Designing a minibinder against a Natterin-3-like protein

The target, a Natterin-3-like protein from Chelicerata: MSGIPPYGYQSVYPSAPSMYPSQGFVPPPTPGARMFRPVVEWRDASSGAVPVANPVIGGHDVNSEPLYIGSTEIDGDLVPGKVVQSHRCCYVAYAGREHSSRIYHVLVNPSNCELVWQHSSHGKVPTGAIQGGRTADGEPLYIGRHYHDGSLTVGKIHPSHGRLYISFGGEEVPYSEYEVLCCKHVPLM

The starting binder, a 64-residue miniprotein: EEKIYIIKVDIKRGGRYRTYFYYVVVDDDDEDEEDVLRRVKQYFEEENGAPEAKATVQLEIRQR

A model of the two together, with the target as the first chain:
Amino acid sequence: MSGIPPYGYQSVYPSAPSMYPSQGFVPPPTPGARMFRPVVEWRDASSGAVPVANPVIGGHDVNSEPLYIGSTEIDGDLVPGKVVQSHRCCYVAYAGREHSSRIYHVLVNPSNCELVWQHSSHGKVPTGAIQGGRTADGEPLYIGRHYHDGSLTVGKIHPSHGRLYISFGGEEVPYSEYEVLCCKHVPLM
Amino acid sequence: EEKIYIIKVDIKRGGRYRTYFYYVVVDDDDEDEEDVLRRVKQYFEEENGAPEAKATVQLEIRQR
Repeated sequence: MSGIPPYGYQSVYPSAPSMYPSQGFVPPPTPGARMFRPVVEWRDASSGAVPVANPVIGGHDVNSEPLYIGSTEIDGDLVPGKVVQSHRCCYVAYAGREHSSRIYHVLVNPSNCELVWQHSSHGKVPTGAIQGGRTADGEPLYIGRHYHDGSLTVGKIHPSHGRLYISFGGEEVPYSEYEVLCCKHVPLM
Repeated sequence: EEKIYIIKVDIKRGGRYRTYFYYVVVDDDDEDEEDVLRRVKQYFEEENGAPEAKATVQLEIRQR
């Protein structure tokens, strides 16, 4: 059997159990407003799978491999990080170390909103910043990136710590200046 | 020029907690922020069985 995942969140093998439902949902149009449409969604995935439609690329690895934006749960935190398809996992920075998970979520942009990277620092995030996760205590974690050792690497912005944390080479690496993923414009129809 | 709200929806269902982001285009003359949030919350409560849904405006955008 080949390793080609089926459409959606399944690989060649059945997907591991997920804490999240298969896909997000979009509300139907309401009177007086045209529609509620997703800005972004998180799709369940595993083992290097990335949805074919609208995955958000956050950077690149040292070998120019695209790094997709992912998230995974660790110790009650939901932590954004990088999906590395060739490694078949998502990496997140947590508690001083780089952690890998074969089960993760992938950020997608199904409405084709204009997502941009904006400079910020010291835990601040611009308006429009996309929340990538949450600490166990409920603090929002945002999606950031920084160049590191030949890679443009995606990680978590932890506002109360004043840091972006990326994972690289087994380590959690802090930066006080970073780019933040933000929504700038949305399609009107 | 269109007014757009970026809306964060937090849903706790079966002990799990998920956050979603939506946008809605509104007519300035028809609805304010509170009107939009009420409809979004009502939708998730009634259509999706999420009576504990919380909706907040994260950003107001004006664009052509």

The binder has three strands and a helix. Its second strand pairs backbone to backbone with the target's R37 and V39, and its side chains reach the target's F36, R134 and a proline-rich loop. Every structure and binding effect described here is computed, not measured. Each round makes substitutions in the best design so far, the incumbent, and is compared with it.

Does binding survive T19V+F21T intact? In the binder's second strand, T19 hydrogen-bonds to target R134, while F21 pairs with target V39 and leans on V39 and Q131. Yes, and it is predicted to improve, making this the incumbent. The pose shifts: V19 settles against target L78, Q131 and G133, and T21 keeps the backbone pairing. Valine may suit that partly greasy spot better than threonine, though neither substitution is tested alone.

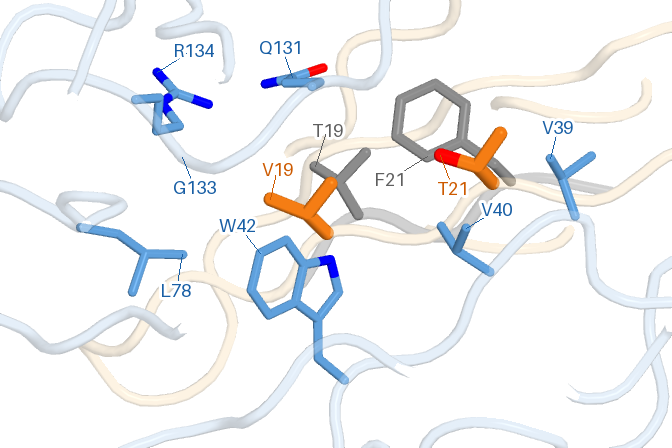
T19V and F21T near target V39, L78, Q131 and R134, with old side chains gray, new ones orange and target residues blue. The close-ups each come from a single predicted structure, whose polar contacts are dashed; the text follows the consensus of the predictions, so the two can differ.

What happens to binding if we go with Y5Q+R18Y? Binder Y5, in the first strand, has no lasting target contact, and R18, in the second, grazes target E73 and H105. Predicted binding gets weaker, so the incumbent stays. Q5 remains out of contact and Y18 rests on target M19. Losing a positive charge near E73 may matter, as may losing a strand-friendly tyrosine.

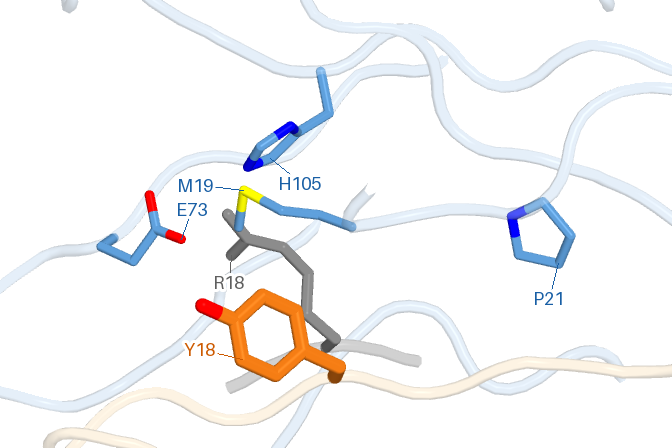
R18Y with target M19, P21, E73 and H105.

Is V19E+Y20S worth synthesizing for tighter binding? Binder V19 sits against target L78, Q131 and G133, and binder Y20 against target P21. No, it is predicted to bind far worse and is dropped. No reliable pose emerges. Pushing a charge against leucine while removing a ring from proline could each be costly.

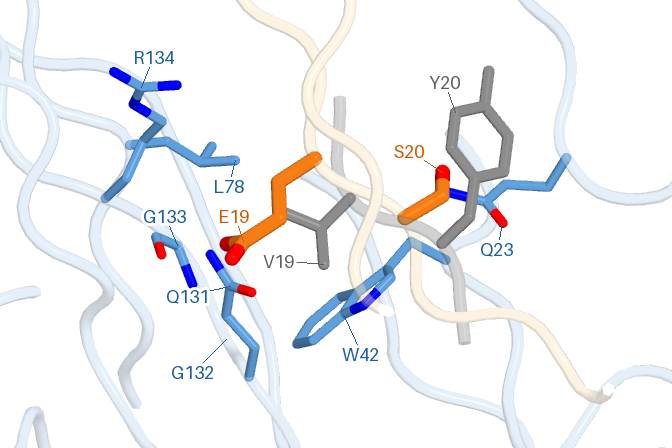
V19E and Y20S laid onto the earlier pose, near target Q23, W42, L78 and G133.

Is binding preserved, improved or reduced following R13A+V25D? Binder R13, in the first strand, brushes target P21, and V25, in the second, brushes target R34 and L188. It is greatly reduced in the prediction, and the incumbent stands. The variant has no dependable placement. Such light contacts hardly explain this, although aspartate is a poor strand former and may unsettle the pairing strand.

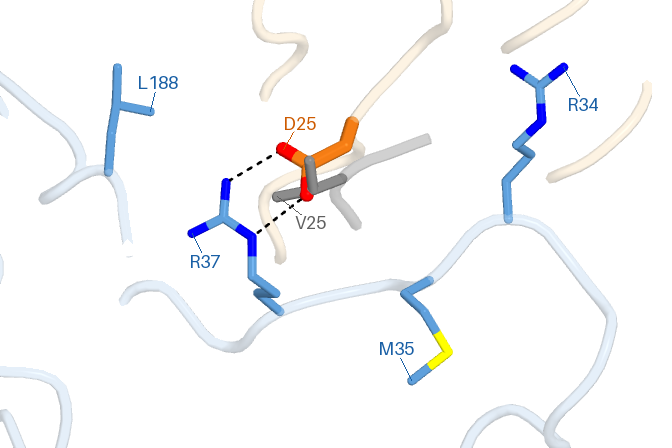
V25D with target R34, M35, R37 and L188.

Does Y17W+I61Y make the binder less effective? Binder Y17, in the second strand, lies against target L78 and R134 and hydrogen-bonds with E73 and A136; I61, in the third, has no steady partner. No, it is predicted to be more effective and becomes the incumbent. W17 rests on R134, and Y61 lightly meets target K184, H185 and V186. A broad indole may suit arginine's flat, charged end, but either substitution could supply the gain.

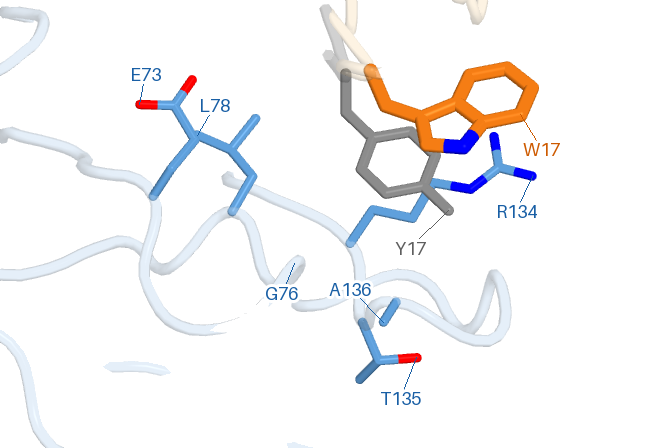
Y17W with target E73, L78, R134 and A136.

I6F+Y22E: keep or toss? Binder I6, in the first strand, skims target V39 and V186, while Y22, in the second, covers target F36, R37 and P38. Toss, since predicted binding is far worse. No trustworthy pose is found. Glutamate cannot replace an aromatic face, even near an arginine, and phenylalanine may crowd the first strand; both explanations are plausible.

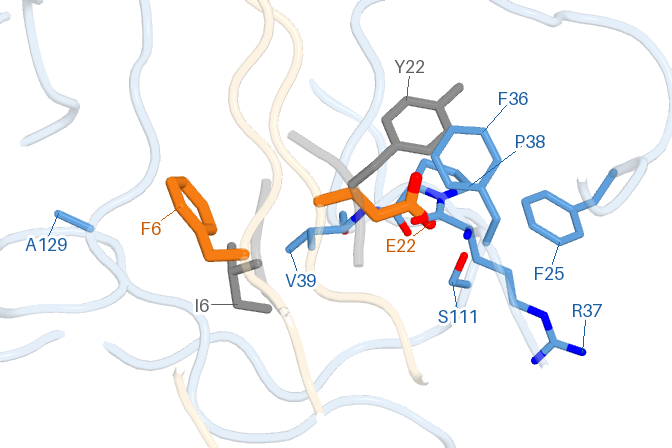
I6F and Y22E laid onto the earlier pose, near target F36, R37, P38 and V39.

Does binding hold up under R16K+E60L? Binder R16, in the second strand, forms a salt bridge with target E73, and E60, in the third, makes no regular contact. Yes, it improves in the model, and this becomes the incumbent. K16 stays against E73 and its backbone hydrogen-bonds to target Y20. L60 lightly touches target T127, G128, C183, K184 and V186, while binder Y22 and Y43 gain contact with target F25. The benefit may come from these scattered additions together.

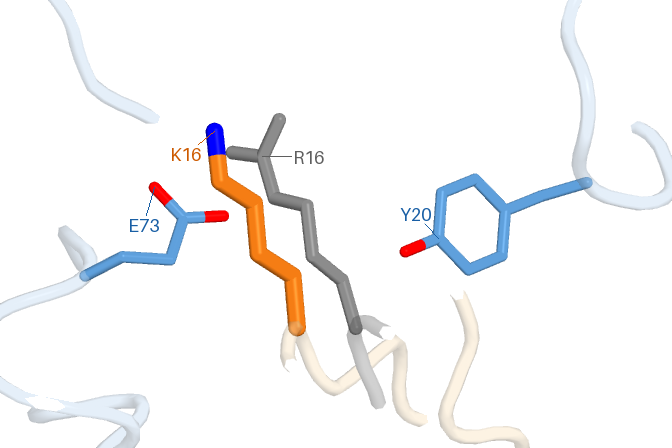
R16K with target Y20 and E73.

What becomes of binding with Y20H+V24S? In the second strand, binder Y20 lies on target P21 and Q23, hydrogen-bonding to the P21 backbone, and V24 touches target F36. Very little changes in the predicted outcome, so the incumbent remains. H20 loses steady contact, but S24 hydrogen-bonds to the backbone of target M35 and binder Y43 reaches F36. Gains may offset losses.

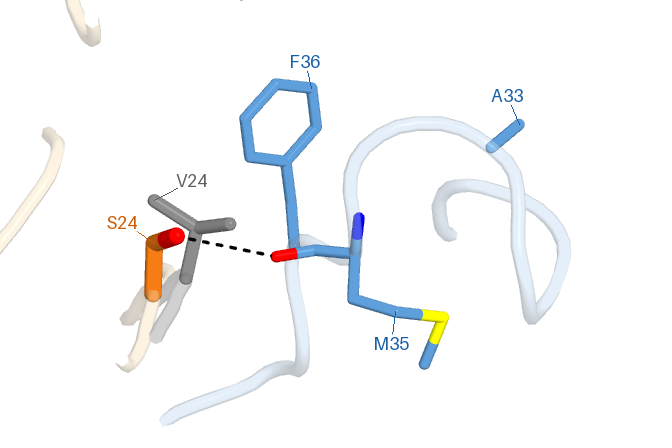
V24S with target A33, M35 and F36.

Would I11V+E47Q be worth making for tighter binding? Binder I11, in the first strand, touches target Y20 and P21; E47, in the helix, has no consistent partner. Probably not, as computed binding looks unchanged, and the incumbent is kept. Neither V11 nor Q47 holds a target contact, suggesting that isoleucine's extra reach contributes little.

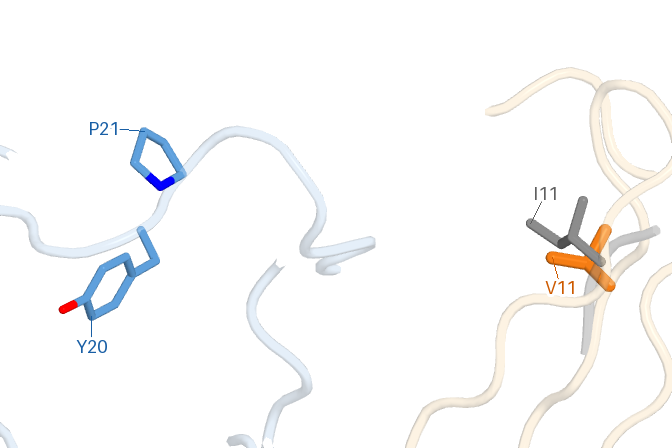
I11V with target Y20 and P21.

Does D10L+Y20H preserve, improve or reduce binding? Binder D10, in the first strand, makes a salt bridge with target R134 and a hydrogen bond to Q131; binder Y20 still lies on target P21 and Q23. It sharply reduces predicted binding and is discarded. The model finds no convincing pose. Because Y20H was tolerated alongside V24S, suspicion falls on D10L, whose leucine can make neither polar interaction.

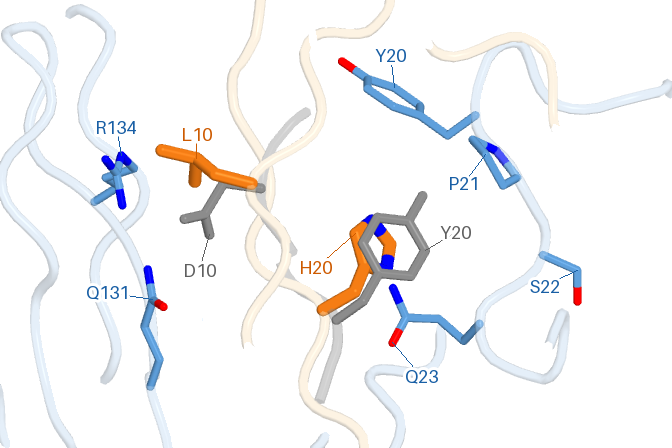
D10L and Y20H laid onto the earlier pose, near target P21, Q23, Q131 and R134.

Is the binder less effective with E31V+Y43F? Binder E31, in a loop, grazes target T30 and A33. Y43, in the helix, lies along target F25, V26, P27 and P28, hydrogen-bonding to the V26 backbone. No, it is predicted to be about equally effective, and the incumbent stays. V31 touches target G32, and F43 keeps the packing without the hydrogen bond. The ring seems to matter more than its hydroxyl.

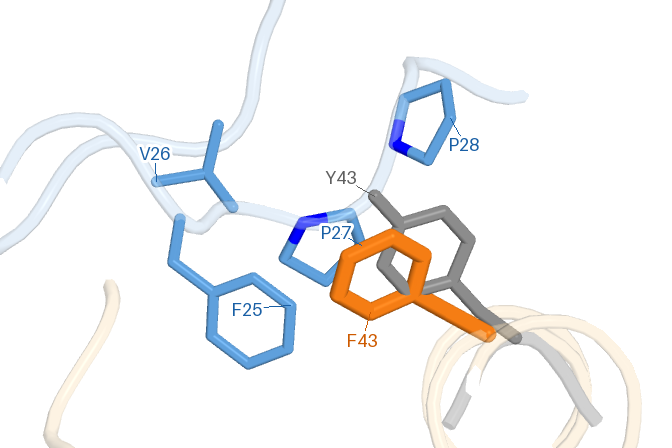
Y43F with target F25, V26, P27 and P28.

Keep or toss E2D+R39D? Binder E2, in the first strand, forms a salt bridge with target R34. Binder R39, in the helix, touches target T30 and F36 and hydrogen-bonds to the P28 backbone. Either would do: predicted binding is about the same, so the incumbent remains. The shorter D2 loses contact, while D39 takes up a salt bridge with R34, perhaps compensating.

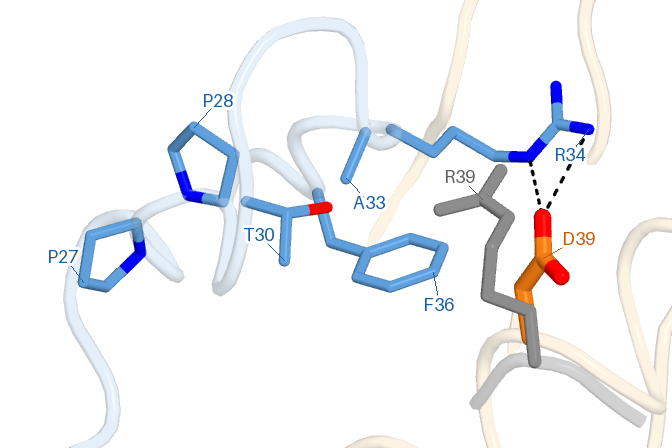
R39D with target P28, T30, R34 and F36.

Does binding come through Y22F+Y23H intact? Binder Y22 touches target F25 and R37 and hydrogen-bonds to the F25 backbone. Binder Y23 pairs with target R37, nestles among R37, P38, V39, C113, V186 and P187, and hydrogen-bonds to the P187 backbone. No, predicted binding weakens greatly, and the variant is dropped. The pose changes: F22 has no steady contact, and H23 pairs with target V39 instead, touching I130 and C183. The tyrosines may together hold the strand in register.

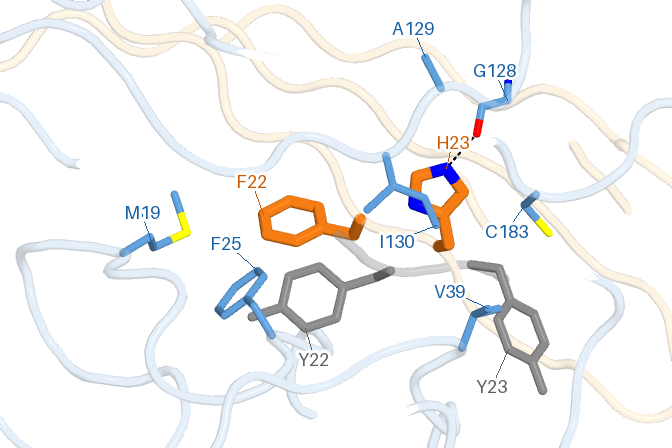
Y22F and Y23H with target F25, V39, G128, I130 and C183.

What happens if we choose V19S+Q63V? Binder V19 now sits against target W42, L78 and G133, its backbone bonded to Q23; Q63, in the third strand, touches target L188. Predicted binding gets much weaker, leaving the incumbent in place. No credible pose results. Serine lacks the branched bulk shared by valine and the original threonine and may underfill this spot, though Q63V could contribute.

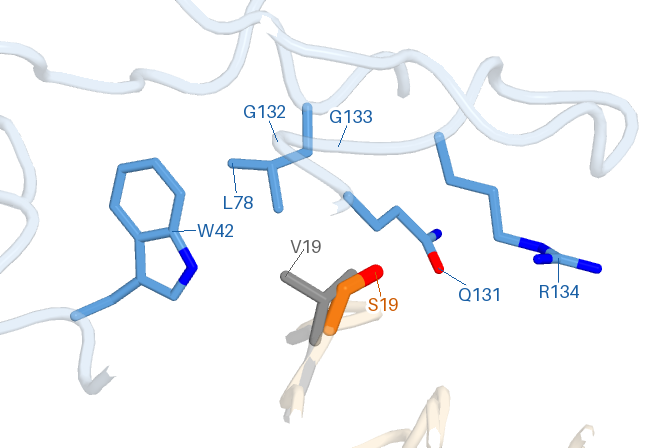
V19S laid onto the earlier pose, near target W42, L78 and G133.

Is I4E+W17F worth synthesizing to gain affinity? Binder I4, in the first strand, lies against target V186 and L188. W17 covers target L78 and R134 and hydrogen-bonds to the T135 backbone. No, it is expected to bind far worse and is set aside. E4 only brushes L188, while F17 keeps its packing but loses the hydrogen bond. A charge beside nonpolar residues is a likely problem, but phenylalanine also lacks the hydrogen-bond donor that tyrosine and tryptophan offer.

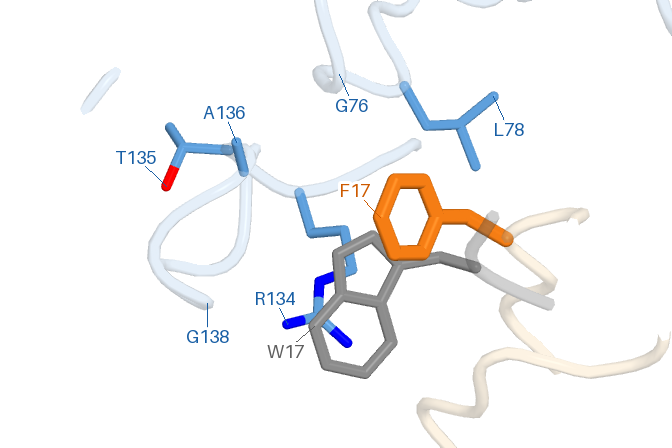
W17F with target L78, R134, T135 and A136.

The best design overall carries R16K+Y17W+T19V+F21T+E60L+I61Y. It is predicted to bind far better than the start, with a confidently modelled interface.

Its sequence: EEKIYIIKVDIKRGGKWRVYTYYVVVDDDDEDEEDVLRRVKQYFEEENGAPEAKATVQLLYRQR

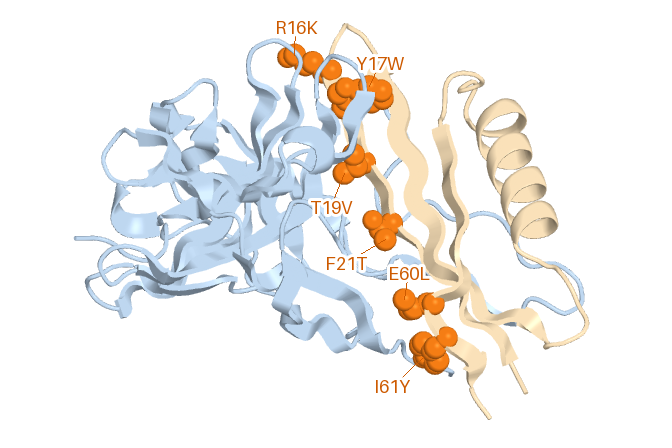
The final complex, with the target pale blue, the binder pale orange and side chains that differ from the start as orange spheres.

The predictions favor a binder whose second strand pairs with the target's G32, R34, R37 and V39 through binder positions 27, 25, 23 and 21. Along that strand they favor tryptophan at 17 against target R134, valine at 19 against target W42 and L78, and tyrosines at 22 and 23, with small threonine sufficient at 21. Around it, they favor aspartate at binder position 10 for target R134 and Q131, a nonpolar residue at 4 for target V186 and L188, and an aromatic ring at 43 along the proline-rich loop. Lysine at 16, leucine at 60 and tyrosine at 61 also belong to improved designs, while binder positions 2, 11, 24, 31, 39 and 47 appear more forgiving.

The predictions argue against acidic residues at binder positions 4, 19, 22 and 25, serine at 19, leucine at 10, and replacing the tyrosines at 22 and 23 together. Since substitutions came in pairs, each preference is an inference about a position rather than an isolated effect.